The binder, a nanobody, covers a surface of strands and loops on a bacterial DUF427 domain-containing protein. Aromatic rings and prolines make up much of this patch, alongside an acidic stretch near the target's N-terminus.

Target sequence: MAEHGGFSNEDHPITVEPTGRPVRVEVDGRRIAETTSASTLREAGYPPVHYVPLTDVDPALLRRSETTTYCPFKGTASYYDLVPEGGTVLTDAVWAYEEPYPGVAAIAGLVAFDPARVRTEPVGG

Starting nanobody: QLQLVESGGGLVQAGGSMRLSCAASRNIELSLMGWHRQAPGKQRELVAKIGPGETNYADSVKGRFTISRDNTKNTVYLQMNSLKVEDTAVYYCAAVYYAPLSLYWGQGTQVTVSS

This is the structural model for those sequences.
Amino acid sequence: MAEHGGFSNEDHPITVEPTGRPVRVEVDGRRIAETTSASTLREAGYPPVHYVPLTDVDPALLRRSETTTYCPFKGTASYYDLVPEGGTVLTDAVWAYEEPYPGVAAIAGLVAFDPARVRTEPVGG
Amino acid sequence: QLQLVESGGGLVQAGGSMRLSCAASRNIELSLMGWHRQAPGKQRELVAKIGPGETNYADSVKGRFTISRDNTKNTVYLQMNSLKVEDTAVYYCAAVYYAPLSLYWGQGTQVTVSS
Repeated sequence: MAEHGGFSNEDHPITVEPTGRPVRVEVDGRRIAETTSASTLREAGYPPVHYVPLTDVDPALLRRSETTTYCPFKGTASYYDLVPEGGTVLTDAVWAYEEPYPGVAAIAGLVAFDPARVRTEPVGG
Repeated sequence: QLQLVESGGGLVQAGGSMRLSCAASRNIELSLMGWHRQAPGKQRELVAKIGPGETNYADSVKGRFTISRDNTKNTVYLQMNSLKVEDTAVYYCAAVYYAPLSLYWGQGTQVTVSS
């Protein structure tokens, strides 16, 4: 791959492993999702991200967005708005890599939540 | 959405110095920031990058260029010293913004080094 447009993958390690504990997702103290099948993505020097199976999120809480963004290391991210019952709609607060690059194929079918607005944390530890 | 705006380019004589700035529209503290350049007829290449816990330079600019950031101003800088005609290029600010890590580009600023 040419070096002209990006940050080299050799400088950017990514691992994806089962979280190994239940993960809870909360907004303003309200439980949005809980799963025992989460995966934790660790990426270079960034905070870990706990990915939750999309099938473990109530679809009534999600509204598809037209927003997409591009990560040179993982591929194109698509987004959902988070629509909590009785709360403010959180635009683009949920992302997914529907066709992730092969090195992170394990996050296909999973979603992650904006850590500035949503608390996603392992529990039972 | 992250916007990046470069400034500081222009004409400079070989051996001279120039400082580029890249203002970001959002907090960049956890972002991987970089400067890339594209000379006429060449592919865009990484010049320097700065992220959490890392700073790297292309071999062709080591010792001459310094990347830095001021998180209170959401601004990244490229200090270019001992400029050579071969440094002539359009310089682009790039960011891989935290969560998700998404690539954004500025519009570019022209740097022309005259002999």

Numbering runs sequentially along each chain, without an antibody scheme. All structures and binding effects described here are computed by a model, and none is measured in a laboratory. Each design is compared with the parent sequence, the best one so far.

## Design 1

Problem: What does Pro100→Leu do in CDR3?

Solution: The design ranks lower. Pro100 rests against target Tyr79 and Trp95, and its ring may suit these aromatics better than a branched side chain. The leucine variant cannot be placed reliably, so its contacts offer no explanation.

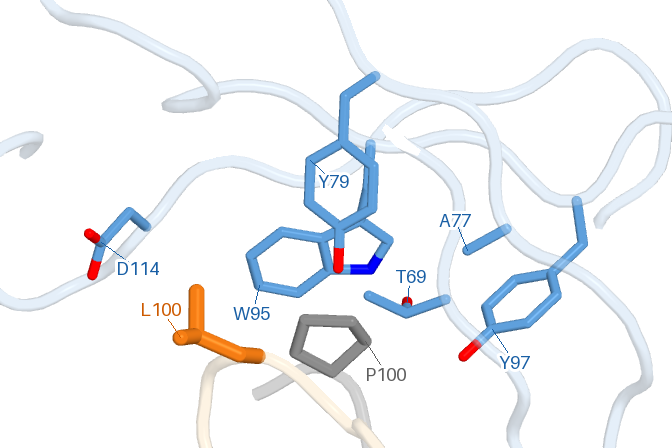
Pro100→Leu is shown near target Tyr79 and Trp95, with the old side chain gray, the new one orange and target residues blue. Only one of the repeated predictions is pictured each time, with dashes for its possible hydrogen bonds; the discussion ignores those that don't recur across predictions.

## Design 2

Problem: Does Ser102→Ala in CDR3 matter?

Solution: The ranking hardly moves, and the parent sequence stays. Alanine loses serine's hydrogen bond to target Thr69 but still touches that residue, suggesting that the hydroxyl is dispensable.

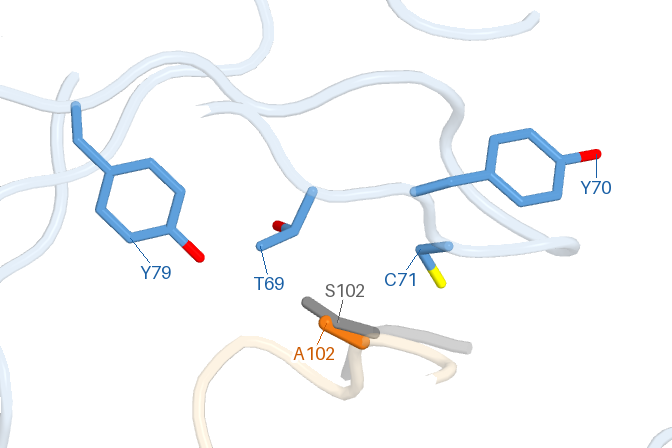
Ser102→Ala appears beside target Thr69 and Tyr70.

## Design 3

Problem: How does Pro100→Asn fare?

Solution: It ranks about the same and is not kept. Asparagine retains contact with target Trp95 and hydrogen-bonds to Tyr79, adding backbone bonds with Lys74 and Tyr97. These may offset lost packing, including that of binder Val96 on target Pro72.

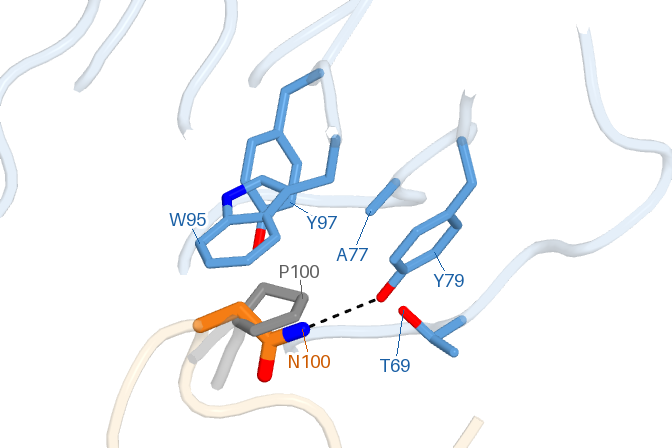
Pro100→Asn is drawn with target Tyr79, Trp95 and Tyr97.

## Design 4

Problem: What follows from Pro52→Leu/Ser102→Ala?

Solution: This design ranks higher and becomes the parent sequence. In CDR2, Leu52 meets target Tyr46 as proline did, while Ala102 stays against target Thr69 and the binder shifts. Ser102→Ala alone was neutral, so leucine probably supplies the benefit, perhaps by fitting the tyrosine ring differently.

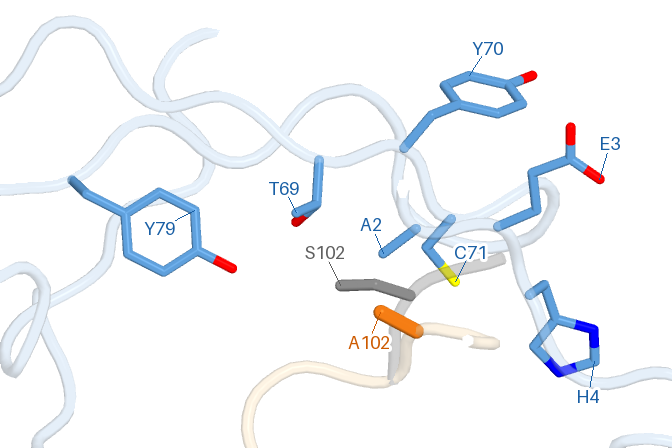
Ser102→Ala, one of the pair, is shown near target Thr69 and Tyr70.

## Design 5

Problem: Is Leu101→Gly in CDR3 expected to help or hurt?

Solution: It is expected to help greatly and is carried forward. Leucine lay against target Tyr46 and Cys71, whereas glycine only grazes the surface. The binder resettles, bringing its Leu30 onto target Tyr46 and Pro47 and giving its Leu32 a backbone hydrogen bond to Tyr46. Removing the side chain may let the loops seat better.

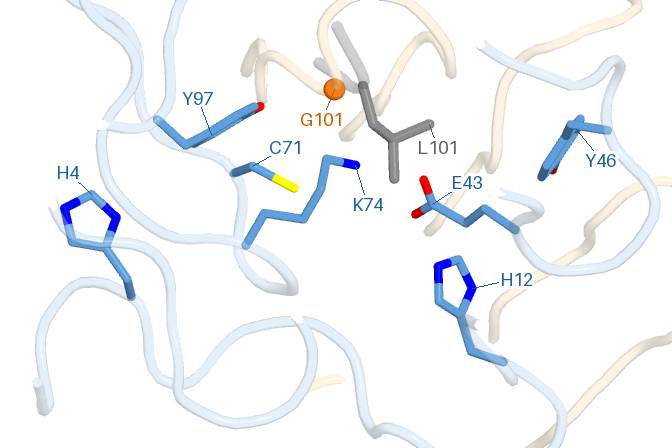
Leu101→Gly appears among target Glu43, Tyr46 and Cys71.

## Design 6

Problem: What happens with Gly101→Gln?

Solution: The modelled interaction gets much weaker. Glutamine reaches target Glu43 and Tyr46, but binder Lys49 and Asn56 lose hydrogen bonds to target Glu10 and Asp11, respectively. Polar glutamine and nonpolar leucine both trail glycine, which points to bulk or backbone flexibility as the issue.

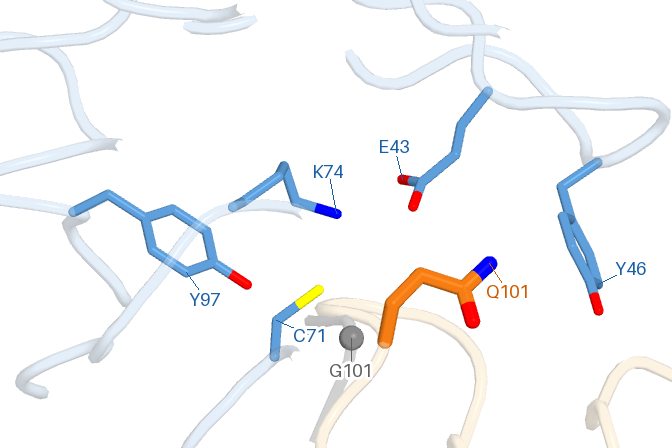
Gly101→Gln is pictured with target Glu43 and Tyr46.

## Design 7

Problem: How does Leu32→Glu in CDR1 compare?

Solution: It is predicted to bind worse. The backbone hydrogen bond to target Tyr46 survives, but leucine's packing against target Phe7 and Phe73 disappears. A carboxylate is probably a poor partner for these nonpolar rings.

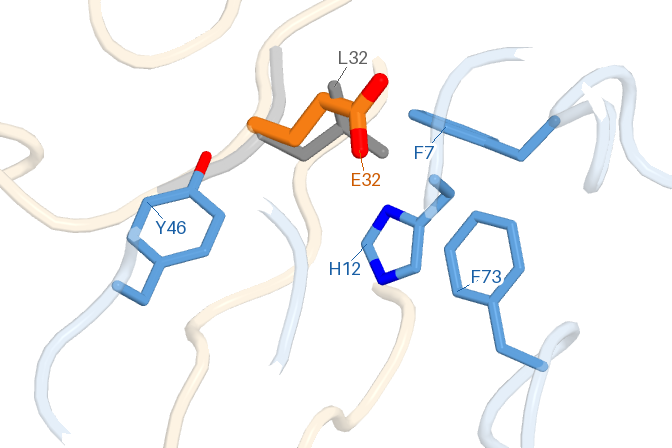
Leu32→Glu is shown with target Phe7, Tyr46 and Phe73.

## Design 8

Problem: Where does Leu30→Gly/Ser31→Tyr in CDR1 rank?

Solution: It ranks about level with the parent sequence, which is retained. Glycine gives up leucine's packing on target Tyr46 and Pro47, while Tyr31 gains a backbone hydrogen bond to Tyr46. The two effects could be small, or could cancel.

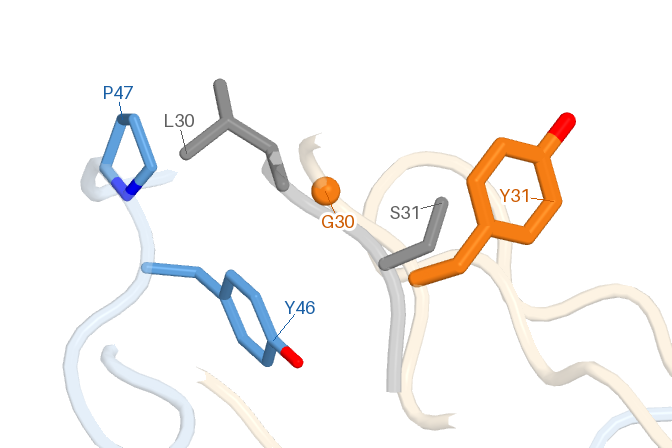
Leu30→Gly/Ser31→Tyr appears beside target Tyr46 and Pro47.

## Design 9

Problem: What is the effect of Glu54→Asp/Gly101→Arg?

Solution: The design ranks far worse. Glu54 sat near the like charge of target Asp11, and Asp54 makes no lasting contact. Arg101 touches target Tyr46 and forms a salt bridge with Glu43, yet binder Lys49 loses hydrogen bonds to the target backbone at Ser8 and Glu10. Given the glutamine result, bulk at 101 is the likelier cause, though neither mutation is isolated.

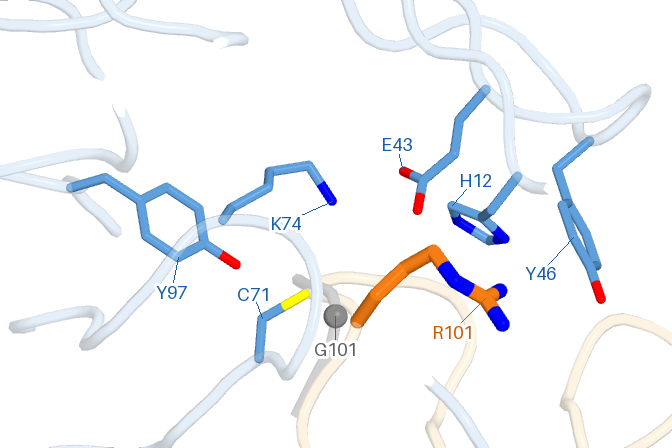
Gly101→Arg is drawn near target Glu43 and Tyr46.

## Design 10

Problem: How does the binder respond to Ser31→Gly/Gly51→Ala?

Solution: It is predicted to bind far worse. Position 31 still only brushes target Tyr46, while Ala51 in CDR2 gains contact with target Asp11. The binder moves, and its Leu30 and Leu32 lose their respective packing and hydrogen bond with Tyr46. The added methyl, a looser CDR1 or both could be responsible.

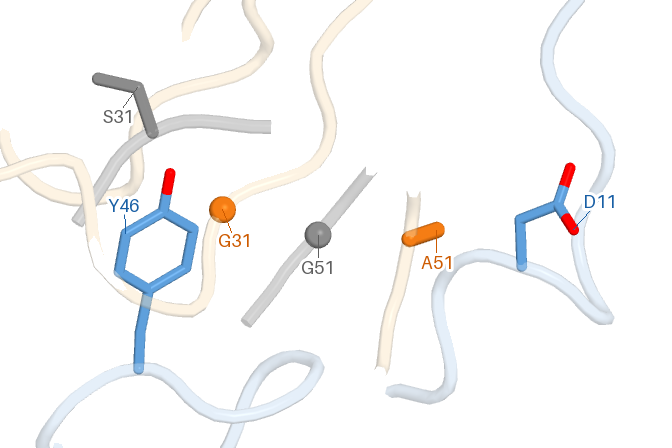
Ser31→Gly/Gly51→Ala is shown with target Asp11 and Tyr46.

## Design 11

Problem: What does Ser31→Tyr do alone?

Solution: It ranks better and joins the parent sequence. Like serine, tyrosine scarcely meets target Tyr46, so direct contact does not explain the gain. The effect may be indirect: binder Glu54 and Trp105 now touch target Asp11 and Glu3, and Gly101 takes over from Pro100 in backbone bonding to target Tyr97. The result suggests that Leu30→Gly cancelled this benefit in design 8.

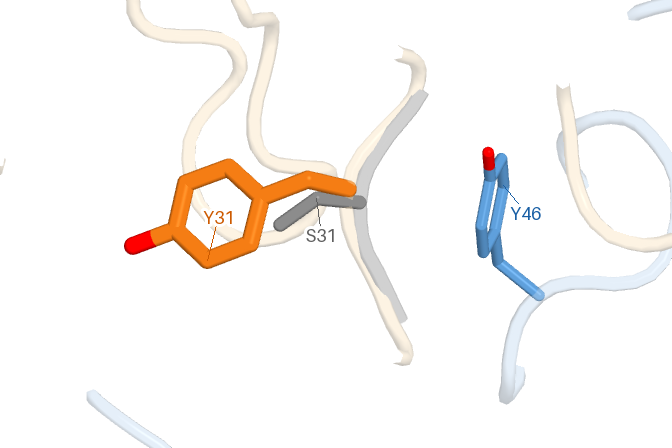
Ser31→Tyr appears next to target Tyr46.

## Design 12

Problem: What comes of Gly34→Arg in CDR1?

Solution: The modelled interaction gets far weaker. Glycine lies at the edge of target Phe7. Arginine forms a salt bridge with target Glu3, but binder Leu32 leaves Phe7 and binder Lys49 loses its hydrogen bonds to target Ser8. The long side chain probably crowds this target loop.

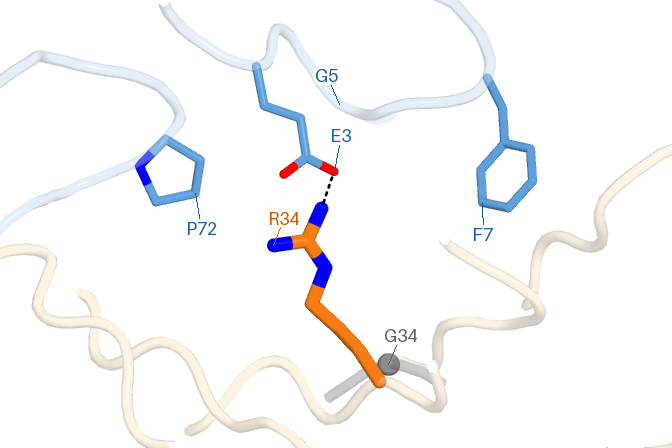
Gly34→Arg is pictured with target Glu3 and Phe7.

## Design 13

Problem: Should Asn56→Tyr/Pro100→Arg raise or lower the ranking?

Solution: The pair ranks lower. In CDR2, Tyr56 leans on target Ser8 and Glu10 but lacks asparagine's hydrogen bonds to Glu10 and Asp11. Arg100 preserves proline's contacts with target Tyr79 and Trp95 and adds a backbone bond to Tyr97. This comparison alone cannot divide the blame.

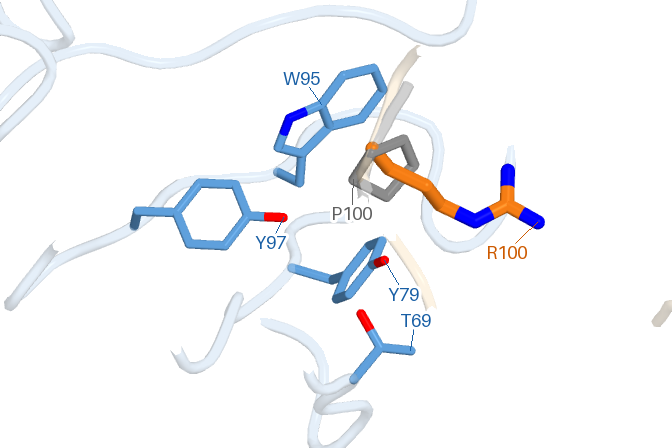
Pro100→Arg is drawn among target Tyr79, Trp95 and Tyr97.

## Design 14

Problem: What about Asn56→Tyr by itself?

Solution: It is expected to hurt. Tyrosine again trades the hydrogen bonds to target Glu10 and Asp11 for packing, and binder Lys49 loses a bond to target Ser8. This acidic stretch seems to prefer a compact hydrogen-bond donor, which could also account for design 13.

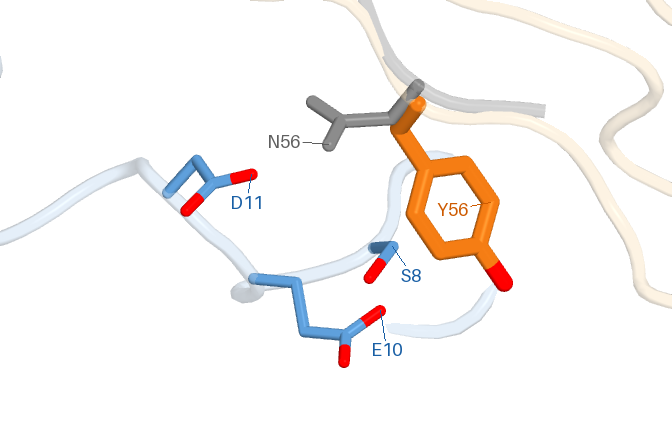
Asn56→Tyr appears with target Ser8, Glu10 and Asp11.

## Design 15

Problem: How does Leu52→Gly/Ala99→Pro turn out?

Solution: It ranks worse. Gly52 replaces leucine's packing on target Gly45 and Tyr46 with backbone hydrogen bonds, while Pro99 in CDR3 keeps alanine's contacts with target Trp95 and Pro115. Binder Asn56 also loses touch with target Glu10. Either the missing leucine or a stiffer CDR3 could explain the decline.

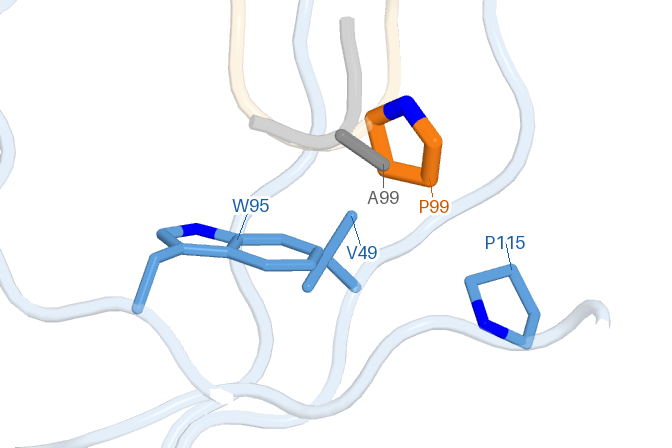
Ala99→Pro is shown near target Val49, Trp95 and Pro115.

## Design 16

Problem: What results from Gly34→Glu/Leu103→Trp?

Solution: The design ranks much lower. Glu34 finds no stable partner. In CDR3, Trp103 keeps the backbone bond with target Tyr70 but packs against Pro72 instead. The binder shifts, and its Leu32 loses target Phe7, Phe73 and the hydrogen bond to Tyr46. Crowding at 34 would fit the arginine result, although tryptophan may contribute.

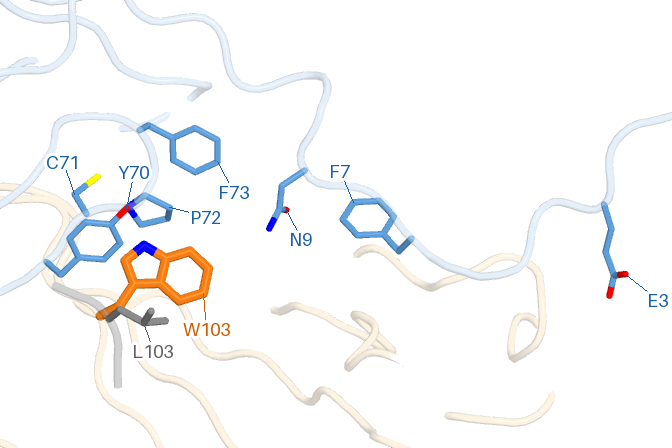
Leu103→Trp is pictured with target Tyr70, Pro72 and Phe73.

## What the target wants

Design 11 is the best overall. It carries Ser31→Tyr/Pro52→Leu/Leu101→Gly/Ser102→Ala, ranks far higher than the start and has a confidently predicted interface.

Final sequence: QLQLVESGGGLVQAGGSMRLSCAASRNIELYLMGWHRQAPGKQRELVAKIGLGETNYADSVKGRFTISRDNTKNTVYLQMNSLKVEDTAVYYCAAVYYAPGALYWGQGTQVTVSS

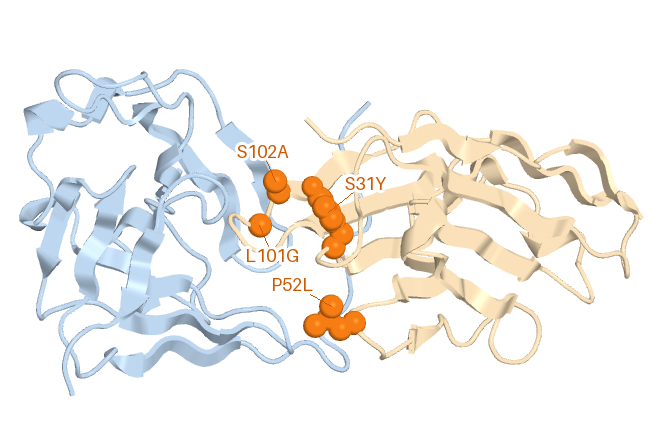
The whole complex shows the target in pale blue and the binder in pale orange, with side chains that differ from the start as orange spheres.

The predictions favor nonpolar packing around the target's rings. Binder Leu32, His36, Leu46, Ala94 and Val96 surround target Phe7, binder Leu52 and Tyr98 cover target Tyr46, and binder Ala99 and Pro100 meet target Trp95. They also favor hydrogen-bond donors, Lys49 and Asn56, facing target Ser8, Glu10 and Asp11. Backbone bonds join binder Gly101 and Leu103 to target Tyr97 and Tyr70.

On the binder, glycine is strongly preferred at 101, and tyrosine outranks serine at 31. Position 102 accepts alanine or serine, and 100 tolerates asparagine better than leucine. Keeping glycine at 34, and more tentatively at 51, looks safest. The predictions argue against a carboxylate at 32, tyrosine at 56 and long side chains at 34 or 101, even when these form a salt bridge.